# Side-chain changes in a nanobody designed against a helix-turn-helix transcriptional regulator

The target is a helix-turn-helix transcriptional regulator, modelled with this sequence: MNDAQTKPQPLTRNRPSVVDGQGQPVRLTPREQEVLYYCAHAKTSWEIGRILGCEASTVNYHVGNILRKFSVCTRVAAVIKALRYGLLTIQ

The starting binder is a nanobody, numbered sequentially along its chain: QVQLVESGGGLVQAGGSLRLSCAASGFTLSSYSVAWYRQAPGKEREWVAAILSSGGSTKYADSVKGRFTISRDNAKNTVYLQMNSLKPEDTAVYYCYVDSDRSYWGQGTQVTVSA

A model of the two together, with the target as the first chain:
Amino acid sequence: MNDAQTKPQPLTRNRPSVVDGQGQPVRLTPREQEVLYYCAHAKTSWEIGRILGCEASTVNYHVGNILRKFSVCTRVAAVIKALRYGLLTIQ
Amino acid sequence: QVQLVESGGGLVQAGGSLRLSCAASGFTLSSYSVAWYRQAPGKEREWVAAILSSGGSTKYADSVKGRFTISRDNAKNTVYLQMNSLKPEDTAVYYCYVDSDRSYWGQGTQVTVSA
């Protein structure tokens, strides 16, 4: 799967939107999507920074935004939520 | 057994071009993001460019954007850095970096750009 799921298919399905604490659909910036992807591959903020060419503190800033947008407290919870709602797939 | 080997460096005049190669053995490069770094004498290593594992998306430092192109050839298990419009300030040792099960750095290849 390119940026999507393990099943052999390009089928697009409407999935329930992840909503924030105010009921708005969650939208991740392109950088937040990249950071979340590497979080799902168990990369530390330092490793992500080395890949993306930024400081670990910048990565932590994006992680904080992701956690707030998903209304969760941990990276693992954000990853699980993203996978469950089809915002992220693991190859 | 795991190795990253850079090659393709050399001496070139300003405005010229070089293509660097980072060849891997002992693991499959296409599964991982690959970054190029460079280090000029007396300076810290500087991130230059990356090609991401998730579909081959590319990223560049502002100082090289528009002049450098990173690419991969999965059949050869190799990542390239095409460097065009070279400037004396591009003079450095260039390293490839992969973070797989742990961090791997190549040995480096020297690029010297004369005025």
């Amino acid at each position: 799967m390119n940026d999507a799921q393990t099943k052999p298919q390009p089928l697009t399905r409407n999935r329930p939107s992840v909503v924030d604490g105010q009921g708005q659909p969650v939208r991740l910036t392109p950088r937040e999507q990249e950071v979340l992807y590497y979080c799902a591959h168990a990369k530390t903020s330092w490793e992500i920074g080395r890949i993306l060419g930024c400081e670990a503190s910048t990565v932590n800033y994006h992680v904080g935004n992701i956690l707030r947008k998903f209304s969760v407290c941990t990276r693992v919870a954000a990853v699980i939520k993203a996978l469950r709602y089809g915002l992220l797939t693991i190859q | 057994q795991v190795q990253l080997v850079e090659s393709g460096g050399g001496l070139v005049q300003a405005g010229g071009s070089l293509r660097l190669s980072c060849a891997a053995s002992g693991f499959t490069l296409s599964s991982y993001s690959v970054a190029w770094y460079r280090q000029a004498p007396g300076k810290e290593r500087e991130w230059v460019a990356a090609i991401l594992s998730s579909g081959g998306s590319t990223k560049y430092a502002d100082s090289v954007k528009g002049r450098f192109t990173i690419s991969r050839d999965n059949a050869k298990n190799t990542v390239y850095l095409q460097m065009n419009s070279l400037k004396p300030e591009d003079t450095a040792v260039y390293y490839c970096y992969v973070d797989s099960d742990r961090s791997y750095w190549g040995q480096g290849t020297q690029v010297t750009v004369s005025a």

All structures and effects on binding described here come from computation, and none has been measured.

1. The first round applies L52K/S53Y/K59W to CDR2 of the starting binder, which serves as the parent sequence. The old residues have no assignable contacts, because this binder cannot be placed reliably on the target. The changes are predicted to be deleterious and are dropped. The variant's position is also uncertain, so no contact explains the loss.

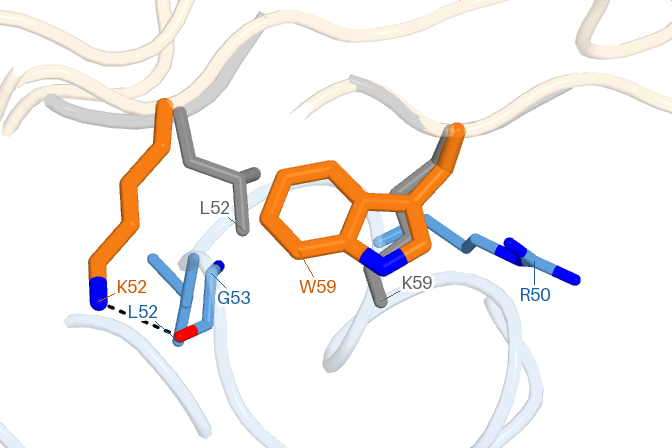
L52K and K59W with target R50, L52 and G53; close-ups show old side chains in gray, new ones in orange and target residues in blue. The close-ups each come from a single predicted structure, whose polar contacts are dashed; the discussion ignores those that don't recur across predictions.

2. S33F/A35Y/D99N puts aromatic rings into the binder's CDR1 and removes a negative charge from CDR3, all at positions without known partners. The variant comes out behind in the prediction. It finds no dependable binding mode, and the loss cannot be traced to any one change.

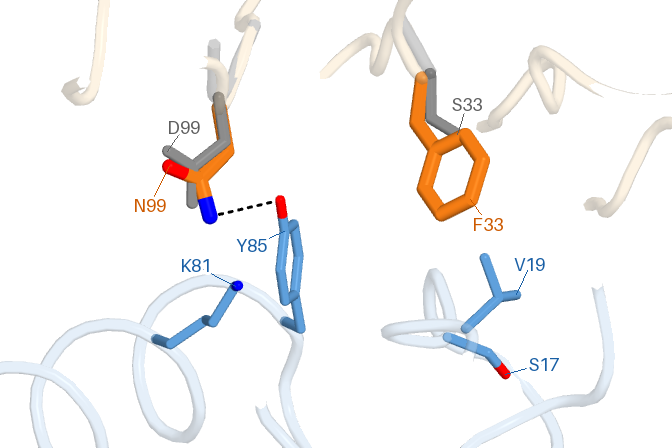
D99N and S33F, with target S17, V19, K81 and Y85.

3. With A50W/S53Y, small binder residues in CDR2, again without defined contacts, become large aromatics. The result is a predicted loss. Added hydrophobic surface at these positions leaves the complex unresolved.

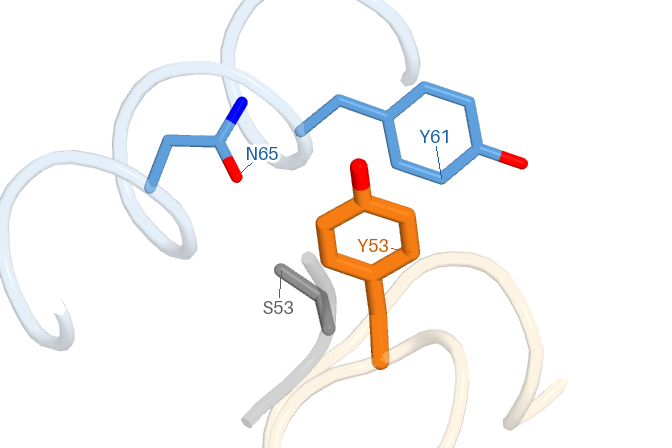
S53Y, with target Y61 and N65.

4. S54V/Y97K introduces a branched side chain into CDR2 and a positive charge into CDR3. Neither old residue has an established partner. The variant is inferior by the score and still lacks a credible placement, so the starting binder remains the parent sequence.

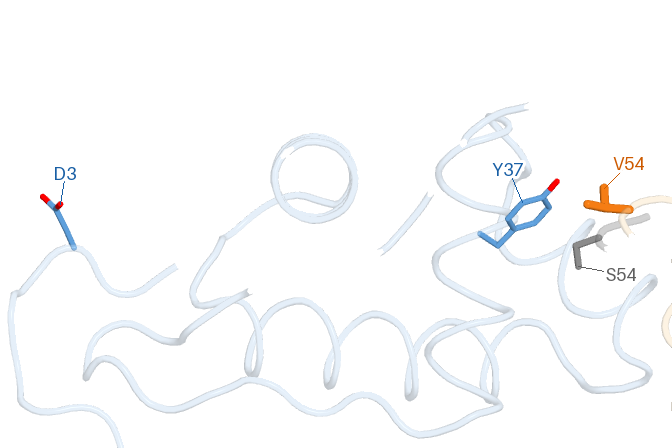
S54V, with target D3 and Y37.

5. S54Y exchanges the same binder serine, with no assignable contacts, for tyrosine. This is predicted to boost binding, and the variant becomes the parent sequence. A defined interface now appears: binder Y54 lies against target Q33, E34, Y37 and Y38, hydrogen bonds to Q33 and forms a backbone hydrogen bond with Y38. These target residues occupy adjacent turns of a helix, and a broad ring spanning them probably provides an anchor that serine cannot.

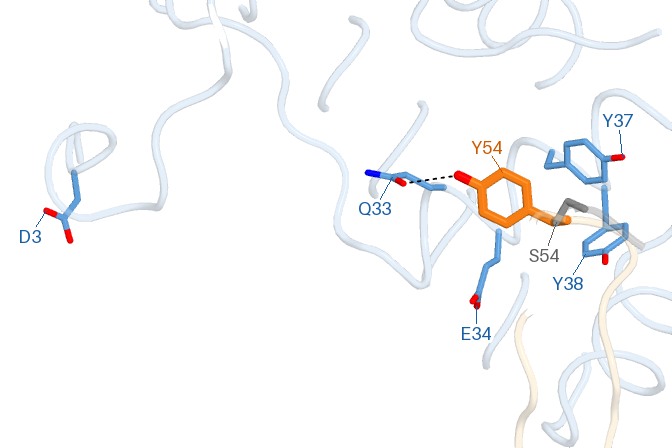
S54Y, with target Q33, E34, Y37 and Y38.

6. S33K/D99W replaces binder S33, which hydrogen bonds to target Y38 and touches I51, and binder D99, which rests against target K43 and I51 near the similarly charged E47. A large predicted loss follows. The binder no longer settles on the target, perhaps because one or both bulky replacements crowd the surface around target I51.

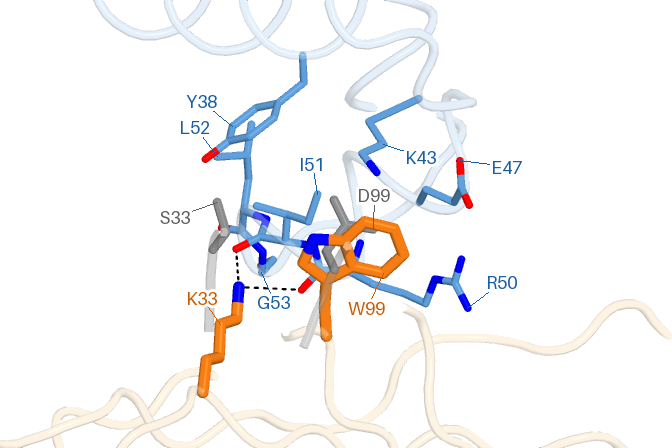
D99W and S33K, with target Y38, K43, E47 and I51.

7. L52P/Y54S alters binder L52, which contacts target E34 and L52, and removes the binder ring lying across target Q33, E34, Y37 and Y38. The pair is predicted to diminish binding sharply, and the interface becomes undefined. Undoing the change from round 5 could suffice to explain this, although proline may also distort CDR2.

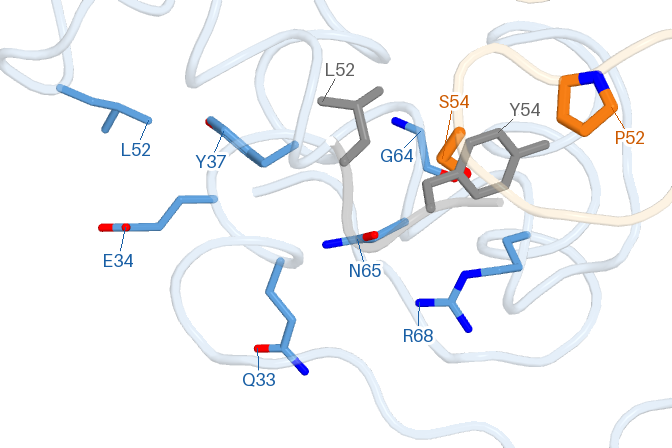
Y54S and L52P, with target Q33, E34, Y37 and L52.

8. S33A/L52S/S100G trims a side chain in each binder loop. In the parent sequence, S33 meets target Y38 and I51, L52 meets target E34 and L52, and S100 has a backbone hydrogen bond with target K43. The variant comes out far behind in the prediction, with no reliable placement. Loss of the leucine's hydrophobic surface, loss of the hydroxyl at position 33 and the flexibility of glycine are all plausible contributors.

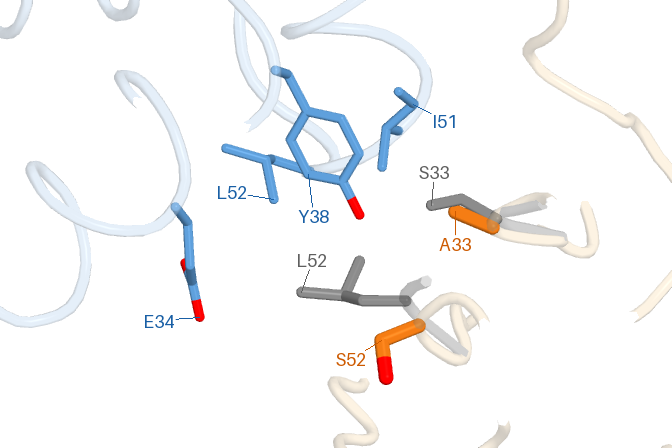
L52S and S33A, with target E34, Y38, I51 and L52.

9. S33N/Y97P/D99G changes the binder residues touching target Y38 and I51 (S33), target R50 (Y97), and target K43 and I51 (D99). The combination is predicted to be strongly deleterious. No trustworthy complex remains. Proline and glycine may reshape CDR3 as well as removing contact surface, but their effects cannot be separated from that of S33N.

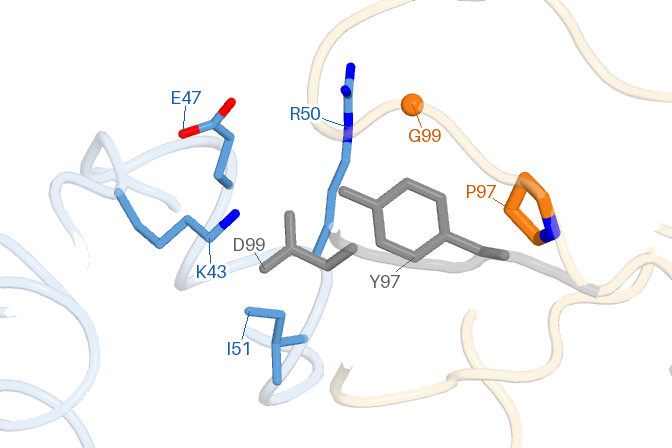
D99G and Y97P, with target K43, E47, R50 and I51.

10. Y54L substitutes an aliphatic side chain for the binder tyrosine that covers target Q33, E34, Y37 and Y38. The variant is inferior by the score, so tyrosine stays. Leucine reaches only target E34 and Y37, and the hydrogen bonds made at position 54 disappear. Binder S53 also loses its backbone hydrogen bond with target Y38, while the binder's framework Y37 gains contact with target R50. Hydrophobic bulk seems enough to hold the binder in place, but a flat ring appears to cover this helix better.

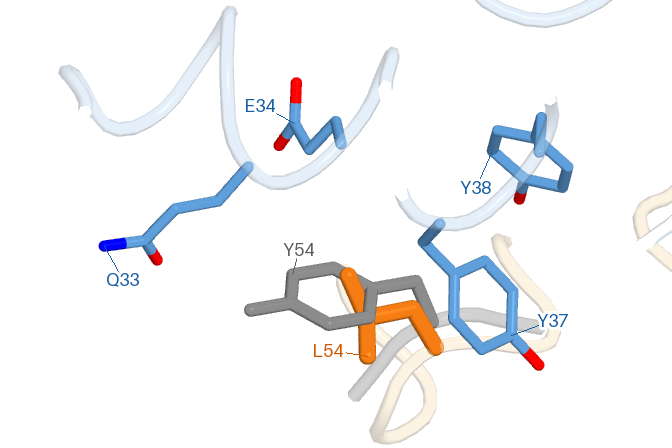
Y54L, with target Q33, E34, Y37 and Y38.

11. S33P/D99N removes the binder serine bonded to target Y38 and neutralizes the binder aspartate beside target K43, I51 and E47. The result is a large predicted gain, and both changes enter the parent sequence. Binder P33 gives up the hydrogen bond but sits against target Y38 and I51. Binder N99 keeps the contacts with target K43 and I51 and adds a hydrogen bond to K43. The amide probably relieves repulsion from target E47, while proline may stiffen CDR1 and supply a compact nonpolar surface. Neither change can be credited alone, and D99N did not rescue the variant in round 2.

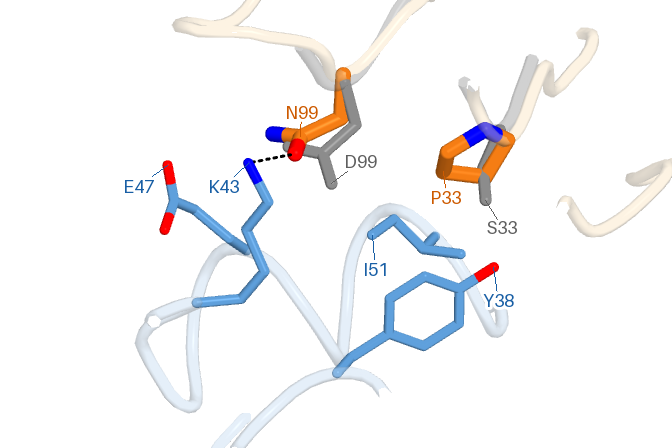
D99N and S33P, with target Y38, K43, E47 and I51.

12. S31I changes a binder CDR1 serine that has no persistent contact with the target. It is predicted to diminish binding and is not retained in this round. Isoleucine finds no lasting partner either, so the contacts leave the loss unexplained.

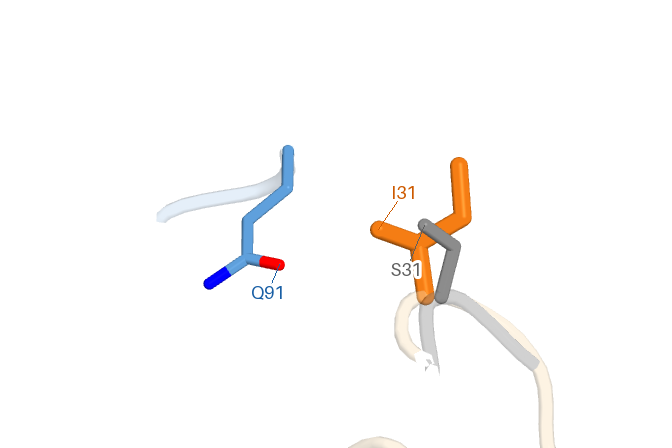
S31I, with target Q91.

13. S53H/G56Y enlarges binder S53, which has backbone and side-chain hydrogen bonds with target Y38, and binder G56, which has no regular partner. The variant comes out behind in the prediction. H53 only grazes target Y37 and Y38, Y56 adds no stable contact, and binder Y54 loses its hydrogen bond to target Q33. The small serine likely allows a close approach to the helix, although replacing glycine could also disturb the loop.

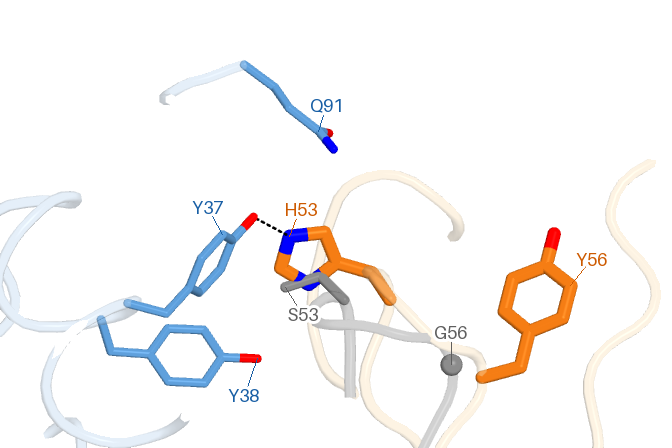
S53H and G56Y, with target Y37, Y38 and Q91.

14. Y54P/N99D replaces the binder ring lying on target Q33, E34 and Y37, together with the binder amide that bonds to target K43 and touches I51. The predicted loss is large, and the binding mode becomes uncertain. Aspartate probably restores repulsion from target E47. Since the parent sequence of round 5 held its place with D99, however, the loss of the ring or the constraint of proline likely contributes too.

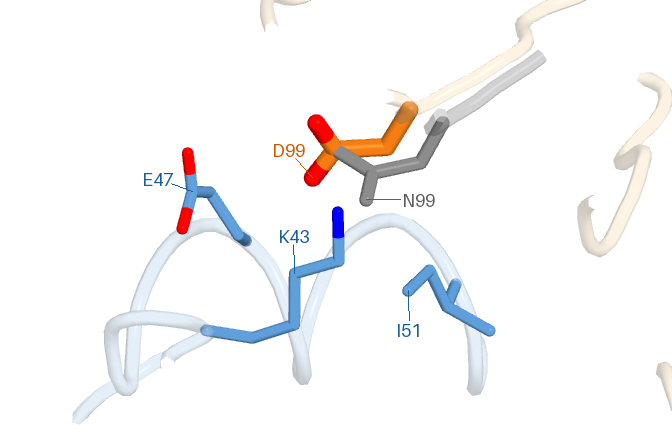
N99D, with target K43, E47 and I51.

15. S31I/S57R/S103E replaces three binder serines, of which S57 brushes target E34 and the others make no consistent contact. The set is predicted to be beneficial, and all three changes pass into the parent sequence. Binder R57 forms a salt bridge with target E34 and hydrogen bonds to target Q33 and the backbone of P30. Binder E103 forms a salt bridge with target R50, although it also lies against the similarly charged E47. Elsewhere, binder S53 gains a backbone hydrogen bond with target Y37, binder Y97 reaches target I51, and binder N99 bonds to target E47. Charge complementarity is the likeliest explanation, given that S31I was unfavorable alone and still has no lasting partner, but the shares of R57 and E103 are unknown.

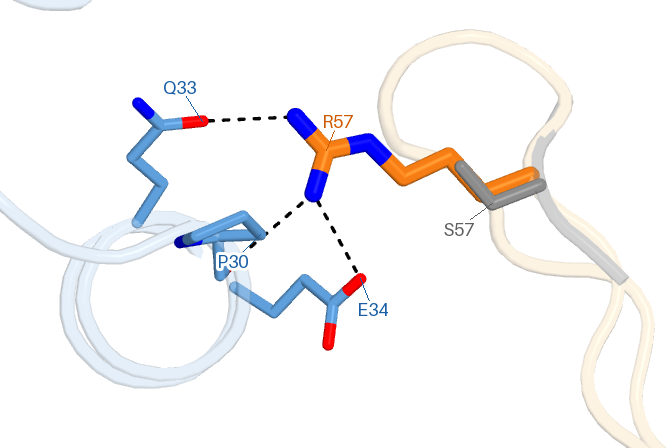
S57R, with target P30, Q33 and E34.

16. A50V/L52V/N99F alters binder A50, in faint contact with target I51; binder L52, against target E34 and L52; and binder N99, hydrogen bonded to target K43 and E47. The variant is far inferior by the score and cannot be positioned with confidence. Phenylalanine cannot make the amide's hydrogen bonds and may be too bulky, as tryptophan may have been in round 6. The β-branched valines could also fit poorly.

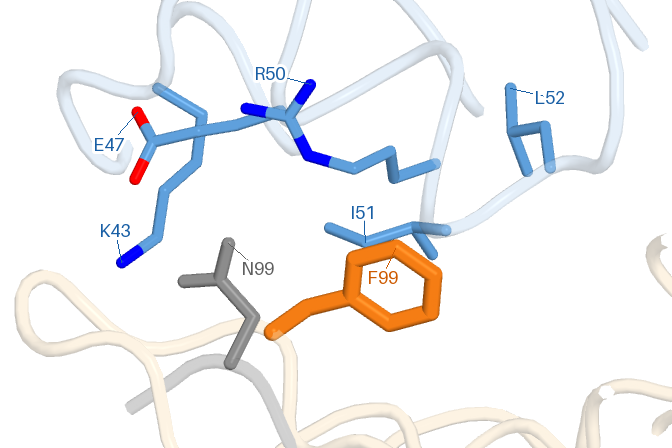
N99F, with target K43, E47, R50 and I51.

17. A35G/Y54F removes a methyl group from binder A35, which lightly touches target R50 and I51, and the hydroxyl from binder Y54, which hydrogen bonds to target Q33. The pair is predicted to be roughly neutral, and the parent sequence is kept. F54 still covers target Q33, E34 and Y37 without the hydrogen bond, G35 has no persistent contact, and binder E103 gains packing against target R50. Unless the changes offset each other, the ring at position 54 appears to matter more than its hydroxyl.

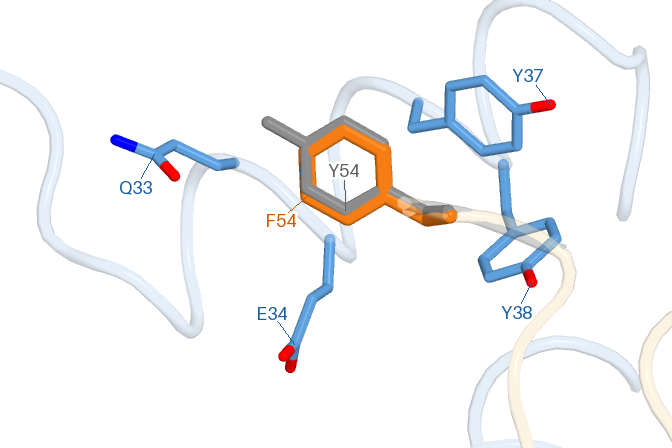
Y54F, with target Q33, E34, Y37 and Y38.

The best design overall is that of round 15, which carries S31I/S33P/S54Y/S57R/D99N/S103E. It comes out far ahead of the starting binder in the prediction, and its interface is modelled with confidence.

Final sequence: QVQLVESGGGLVQAGGSLRLSCAASGFTLSIYPVAWYRQAPGKEREWVAAILSYGGRTKYADSVKGRFTISRDNAKNTVYLQMNSLKPEDTAVYYCYVNSDREYWGQGTQVTVSA

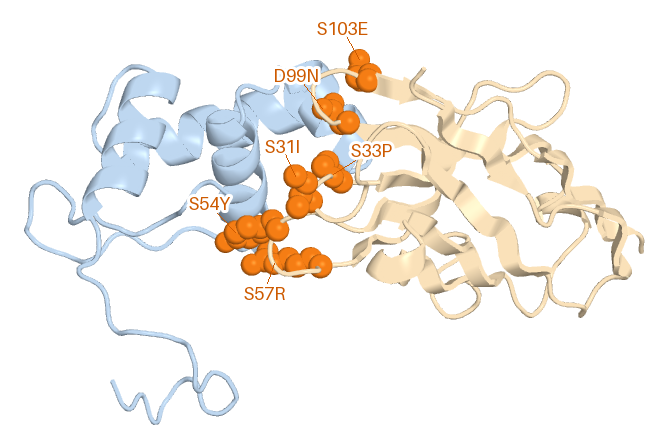
The whole final complex, with the target in pale blue, the binder in pale orange and the side chains that differ from the start as orange spheres.

The predictions favor a binder whose CDR2 lies along the target helix bearing Q33, E34, Y37 and Y38. This calls for an aromatic ring at binder position 54, the requirement best supported by single changes, and probably a small hydrogen-bonding serine at 53. Beside them, binder P33 and L52 offer nonpolar surface to target Y38, I51 and L52. The binder's framework, never varied, also takes part: its Y37 and W47 hydrogen bond to the backbone of target R50 and I51, respectively.

Around this core, the predictions favor matched polar groups. A neutral amide at binder position 99 suits target K43 and E47, supported by binder Y97 against target R50 and I51 and by the backbone hydrogen bond between binder S100 and target K43. Positive side chains at binder 57 and 59 pair with target E34, and a negative one at binder 103 pairs with target R50.

The predictions disfavor a nonaromatic residue at binder position 54. They also argue against replacing binder L52, placing bulky side chains at 33, 53 or 99, and leaving an acid at 99 beside target E47, although these last cautions rest on changes made in combination.